Designing a minibinder against an OmpA-OmpF porin from Chitinimonas taiwanensis

The target is an OmpA-OmpF porin of the OOP family from Chitinimonas taiwanensis, or possibly one domain of it. The site is a largely hydrophobic surface formed by several strands, an adjoining loop and a helical segment near the N-terminus. The binder, 68 residues long, meets it with two helices.

Target sequence: MNKLFSALALAAALSAPALANDLYIGADIGRSDIEVDAGNGFAVSKDSTSFAVFGGVQFHKNFAAELAYRDLGELKSGNAKLSAYALQASLLGSLPVSNEFSLLGRVGLASINAEYRESGFGYSYSEDSSETKPFFGVGARYAVNKQLGIRAEYNQYAEIDDTTISTLTVGVDYRF

Starting binder: SIEYYIAQVEEWISVFKEYIEKLEEAIAQLDNPNSPKGHILKMFLTEFKIGLDILEKILKKLKELANN

Backbone model:
Amino acid sequence: MNKLFSALALAAALSAPALANDLYIGADIGRSDIEVDAGNGFAVSKDSTSFAVFGGVQFHKNFAAELAYRDLGELKSGNAKLSAYALQASLLGSLPVSNEFSLLGRVGLASINAEYRESGFGYSYSEDSSETKPFFGVGARYAVNKQLGIRAEYNQYAEIDDTTISTLTVGVDYRF
Amino acid sequence: SIEYYIAQVEEWISVFKEYIEKLEEAIAQLDNPNSPKGHILKMFLTEFKIGLDILEKILKKLKELANN
Repeated sequence: MNKLFSALALAAALSAPALANDLYIGADIGRSDIEVDAGNGFAVSKDSTSFAVFGGVQFHKNFAAELAYRDLGELKSGNAKLSAYALQASLLGSLPVSNEFSLLGRVGLASINAEYRESGFGYSYSEDSSETKPFFGVGARYAVNKQLGIRAEYNQYAEIDDTTISTLTVGVDYRF
Repeated sequence: SIEYYIAQVEEWISVFKEYIEKLEEAIAQLDNPNSPKGHILKMFLTEFKIGLDILEKILKKLKELANN
């Protein structure tokens, strides 16, 4: 219910003359790279599978506003697990370079929600955190037809507590 | 021509300024600006302001190129 209200609020705020024909939905899958800087010139990184579902409105021929849920994956080490997801709002810019291909640029804000869990004999521990950080992306979109597109993107999220997250994804979108 | 792209970016800047104004007005009229709707509108306002800054920098560079 809240996701439907959020999509309606976005449509109302950004696309006053917009019709349902300006709407799209989609999904992507790819890799997230999570790097933690230990602060002494030493950093560790791991990658994980990431996926997202998204919806948006094309409010200009070159610009769309998009909301997304993104699973950022999980990391396991011994008896500890760190998992994260993001709720994202972004502006997507497109620059056509041919009839079918467009270059993409993205600026957005992500509410990154992480959960840490640790357990052993006779105990368990968990801790949640949530931070909102900007992210930026570049990519390309291929229009298969008027309704269906394929996109590939690289996105970099701002540093969170010495942690840097980036993603490389391939996805599809469907335009009503 | 470079002048065509300057005009394109100037149009984009105008669109972004219009949406910034609309978002500021919508946020000012909220009964509860800390509602989920208020947070989403504020997020997009920030994003449009970041985008506007980028577009203005691109425009400046394009105008410098046109003078060379």

All structures here are computed, and the effect of each substitution is inferred from the modelled interface, not measured. Each design is compared with the reference, the best design up to that point.

Design 1. The predicted effect of F48->V on binding is a large reduction. In the reference, F48 on the binder's second helix rests against target L14, F59 and L91. The variant cannot be placed reliably, so its contacts are unknown, but valine is probably too short to span this hydrophobic patch. F48 stays.

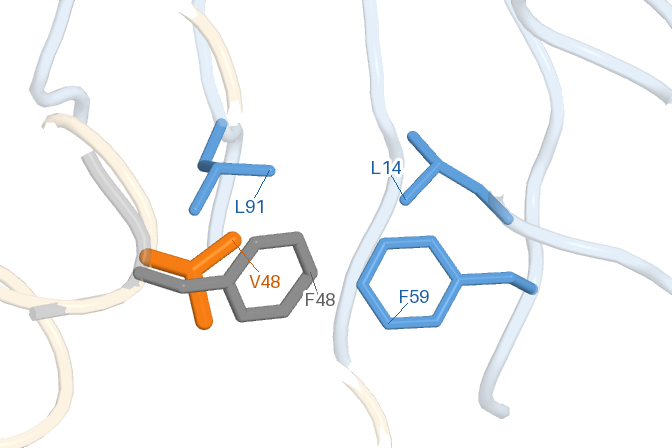
F48->V overlaid on the reference pose near target L14, F59 and L91, with the old side chain gray, the new one orange and target residues blue. Dashes in these pictures mark polar contacts in a single prediction; some don't hold up in repeat predictions, and the text doesn't count them.

Design 2. Carrying H39->K, the binder is predicted to bind more strongly than the reference. Neither residue at this second-helix position touches the target consistently, and binder F44 loses its contact with target L10, so the contacts do not explain the gain. This design becomes the reference.

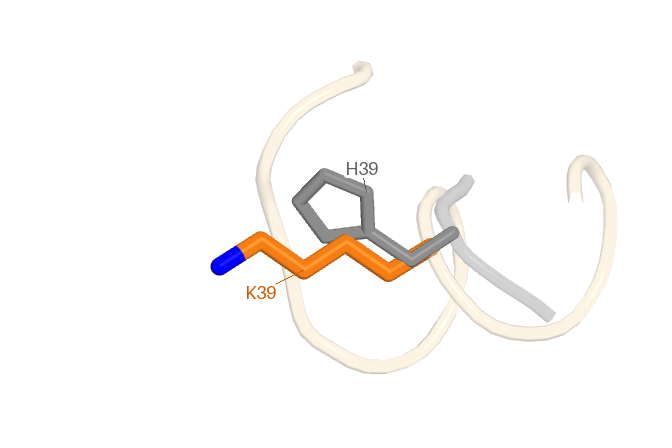
H39->K, with no target residue close enough to be drawn.

Design 3. Should F16->Y be made, recognition of the target is expected to deteriorate sharply. F16, on the first helix, lies against target F63, while the tyrosine variant yields no trustworthy binding geometry. The added hydroxyl may be costly to bury among nonpolar groups. F16 is retained.

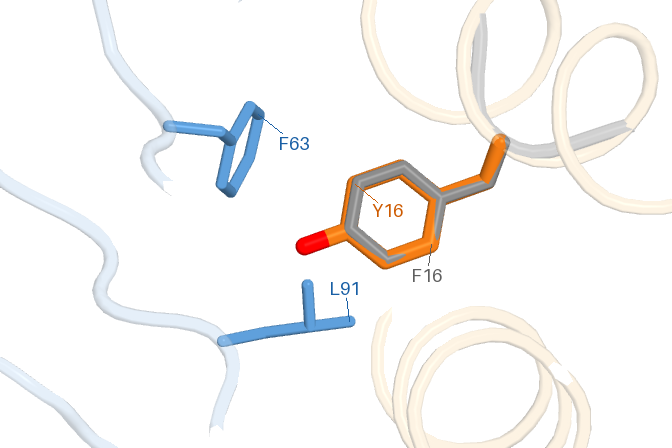
F16->Y overlaid on the reference pose near target F63 and L91.

Design 4. With W12->F in the first helix, the binder forms a modelled interaction far weaker than that of the reference. W12 hydrogen-bonds to target N62 and presses against both N62 and F63. The variant has no dependable placement. Phenylalanine is smaller and lacks the indole NH, and either loss could matter. W12 stays.

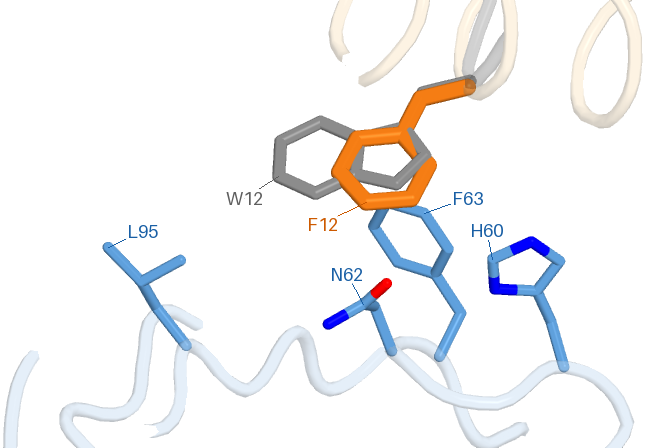
W12->F overlaid on the reference pose near target H60, N62, F63 and L95.

Design 5. With E47->Q, predicted binding weakens greatly. E47, on the second helix, lies against target A89, S90, L91, G108 and L109 and hydrogen-bonds to the backbone of S90 and L109. Glutamine keeps most of that packing but bonds to the backbone of A89, S90 and L91. These modest changes do not readily account for so large a drop, and the substitution is discarded.

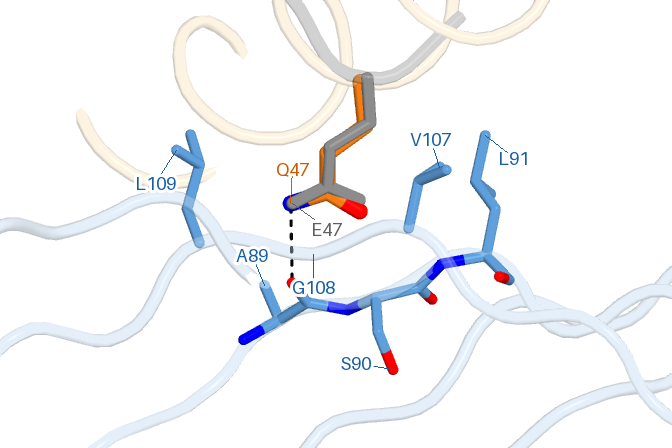
E47->Q beside target A89, S90, L91, G108 and L109.

Design 6. Against the reference, K37->Q is predicted to make a better binder. Neither side chain holds a steady contact from this second-helix position, but the binder shifts on the target. Removing a positive charge near the target's N-terminal segment might help, although no particular contact shows this. Q37 joins K39 in the new reference.

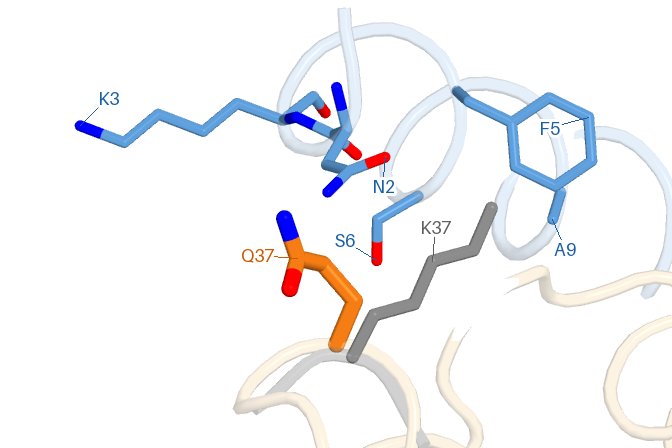
K37->Q near target N2, K3, F5, S6 and A9.

Design 7. The computed effect of E47->A on binding is an improvement. Alanine gives up glutamate's backbone hydrogen bonds and touches only target L91. Elsewhere, binder W12 gains target L95, F16 gains L91 and K39 forms a hydrogen bond to S111, while F44 loses L91. A small, uncharged residue may let the helices settle better against the strands. This design becomes the reference.

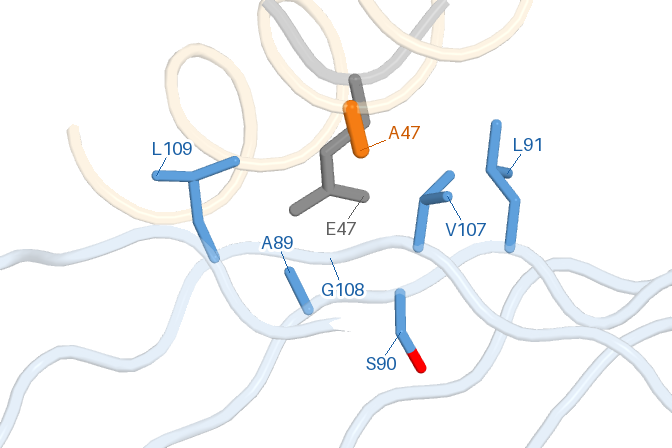
E47->A beside target A89, S90, L91, G108 and L109.

Design 8. The M43->H variant is predicted to bind far more weakly than the reference. From the second helix, M43 reaches target A89, L109 and A110, whereas histidine keeps only L109. Binder L41, F44 and I50 pick up contacts, but W12 loses target L95 and K39 loses its bond to S111. A rigid, polar ring seems a poor substitute for a flexible, nonpolar chain. M43 stays.

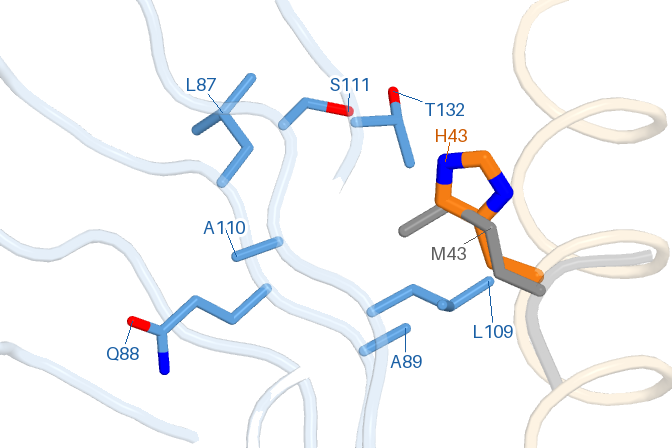
M43->H near target A89, L109, A110 and S111.

Design 9. If F16->W is made, predicted recognition deteriorates markedly. Tryptophan still meets target F63 and L91, and binder I50 gains target V107. However, nearby W12 loses both its hydrogen bond to target N62 and its contact with L95, suggesting that the larger ring disturbs the fit of the first helix. F16 is kept.

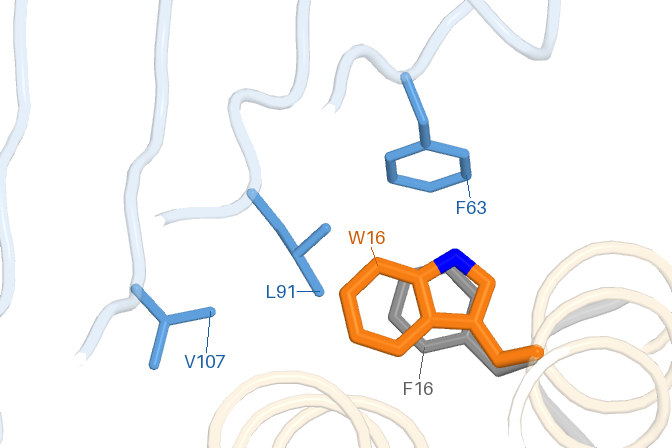
F16->W near target F63, L91 and V107.

Design 10. Carrying A47->M, the binder forms a much weaker computed interaction than the reference. Methionine extends beyond target L91 to A89, S90, G108 and L109, and binder F44 regains L91. Meanwhile, binder W12 loses target L95, K39 loses S111 and M43 loses A89. This largely reverses the rearrangement seen with alanine, so a long side chain here probably props the helix away from a better fit. A47 stays.

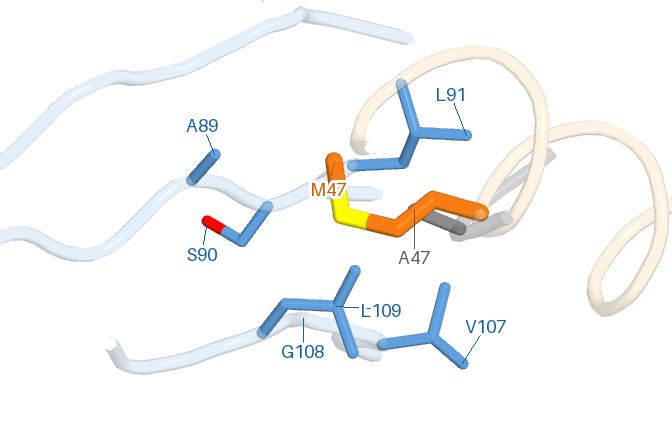
A47->M beside target A89, S90, L91, G108 and L109.

Design 11. With E11->N, modelled binding weakens. E11, on the first helix, hydrogen-bonds to target H60, which asparagine only grazes. The shorter, neutral side chain probably lacks the reach or charge to hold the histidine. E11 is retained.

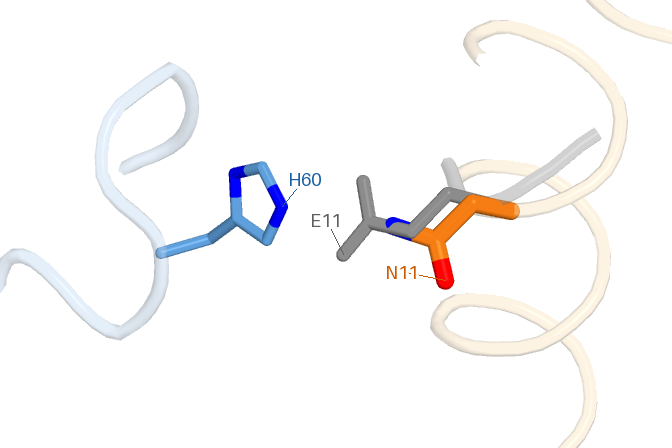
E11->N near target H60.

Design 12. Relative to the reference, V15->L is predicted to leave binding about unchanged. Leucine keeps this first-helix position's contact with target H60 and adds F59, but the hydrogen bonds from binder E11 to H60 and from W12 to N62 disappear. The extra packing may simply offset those losses. V15 stays.

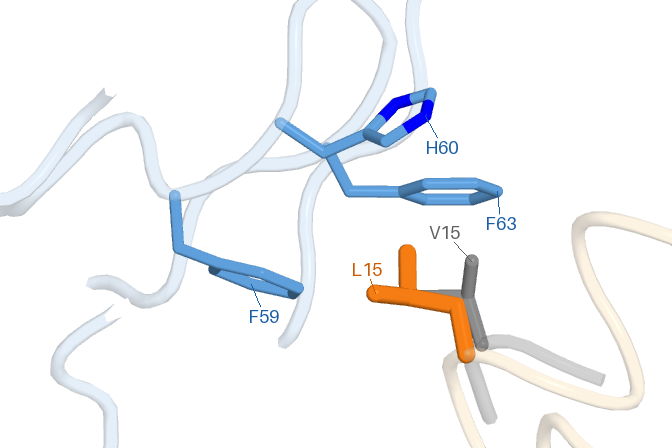
V15->L near target F59, H60 and F63.

Design 13. The predicted effect of Q8->N on binding is essentially neutral. Q8, early in the first helix, only brushes target N62, and the shorter asparagine makes no lasting contact. This peripheral position appears to contribute little, and the reference stands.

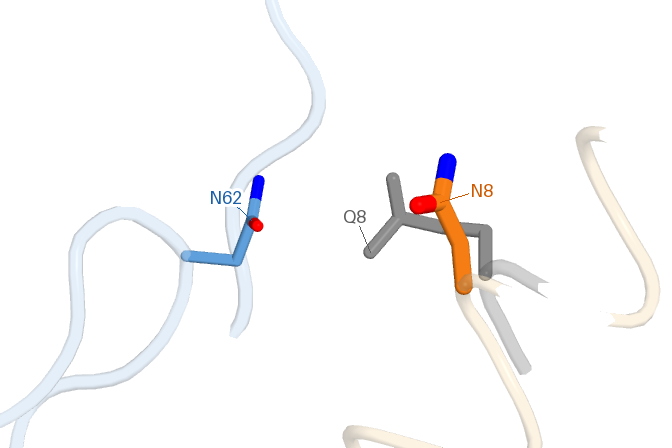
Q8->N near target N62.

Design 14. The Y19->M variant is expected to bind about as strongly as the reference. Both side chains reach from the first helix to target L14 and F59, so nonpolar bulk seems to serve without an aromatic ring. Binder W12 loses target L95 at no evident cost, a warning that this contact alone cannot explain other outcomes. Y19 stays.

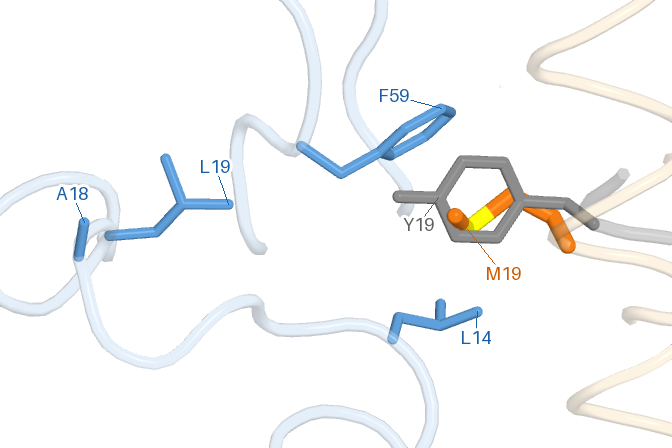
Y19->M near target L14, A18, L19 and F59.

Design 15. Should M43->I be made, recognition is predicted to deteriorate severely. Like histidine, isoleucine keeps target L109 but misses A89 and A110. Binder K39 loses its bond to target S111, F44 exchanges E66 for L91, and I50 gains V107. Since isoleucine is nonpolar, hydrophobicity alone is not enough, and methionine's long, unbranched shape is probably what fits. M43 is kept.

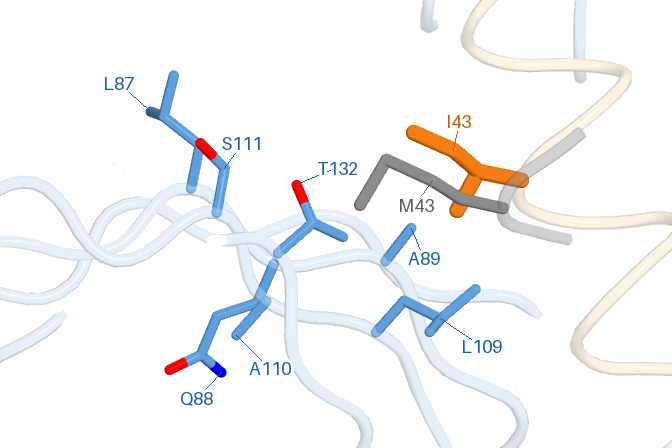
M43->I near target A89, L109, A110 and S111.

Design 16. Bearing K39->Q, the binder forms a modelled interaction that roughly matches that of the reference. Lysine's hydrogen bond to target S111 vanishes, and glutamine finds no steady partner. Neither that bond nor the positive charge seems essential. K39 stays.

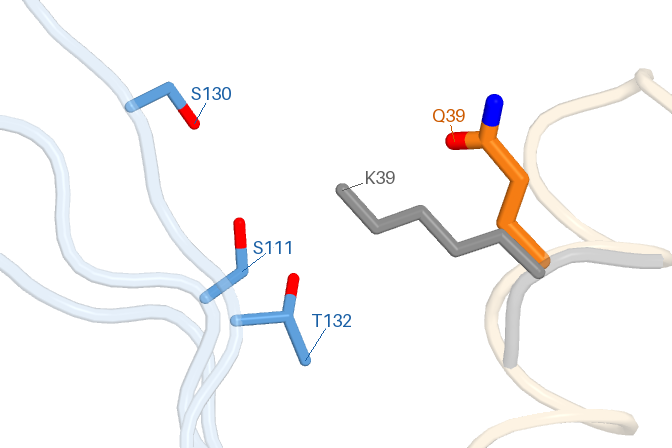
K39->Q near target S111, S130 and T132.

Design 17. With F16->Y, now made in the reference containing Q37 and A47, predicted binding weakens, though less drastically than in design 3. Tyrosine touches target F63 and L91 just as phenylalanine does, so the contacts do not explain the loss. An unsatisfied hydroxyl in nonpolar surroundings remains a plausible cause. F16 is retained.

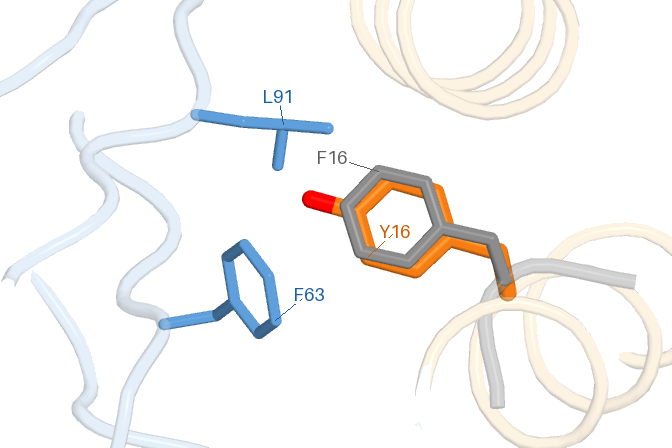
F16->Y near target F63 and L91.

Design 18. Against the reference, K39->Y is predicted to give an about equally good binder. Tyrosine replaces the hydrogen bond to target S111 with packing against it, and hydrogen-bonds to T132. This polar edge of the site apparently accepts quite different side chains. The reference stands.

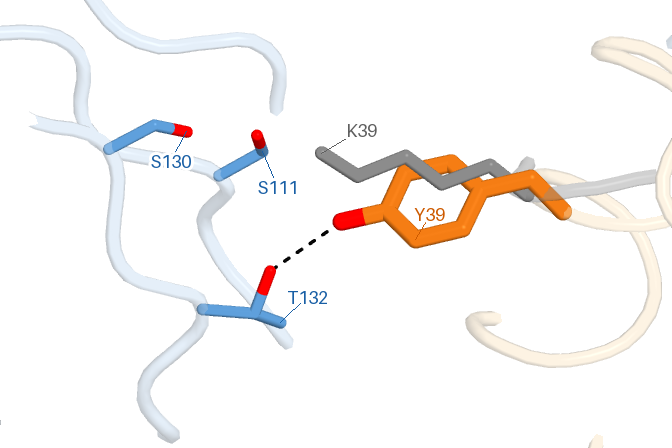
K39->Y near target S111, S130 and T132.

The best design overall is design 7, which carries K37->Q/H39->K/E47->A and is predicted to bind far better than the starting binder, with a confidently modelled interface.

Final binder: SIEYYIAQVEEWISVFKEYIEKLEEAIAQLDNPNSPQGKILKMFLTAFKIGLDILEKILKKLKELANN

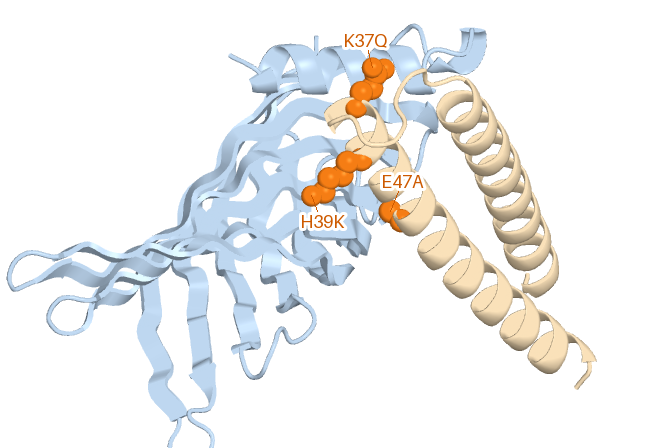
The final complex, with the target pale blue, the binder pale orange and the side chains that differ from the start shown as orange spheres.

For this target, the predictions favor a closely fitted hydrophobic core with hydrogen bonds at its rim. On the binder's first helix, they favor glutamate at 11 for target H60, tryptophan at 12 for N62 and F63, and phenylalanine at 16 for F63 and L91. On the second, they favor methionine at 43 across target A89, L109 and A110, a small alanine at 47 beside L91, and phenylalanine at 48 against F59 and L91. Binder F44 also covers a broad patch, including target A65, L67 and A89, though no substitution tests it.

At the margins, the predictions prefer glutamine to lysine at binder position 37 and lysine to histidine at 39, where glutamine and tyrosine do about as well as lysine. Positions 8, 15 and 19 tolerate the replacements tried. The changes to avoid, by these predictions, are shortening E11, shrinking W12 or F48, enlarging F16, putting a ring or branched chain at 43, and placing a long side chain at 47, even one that touches more of the target.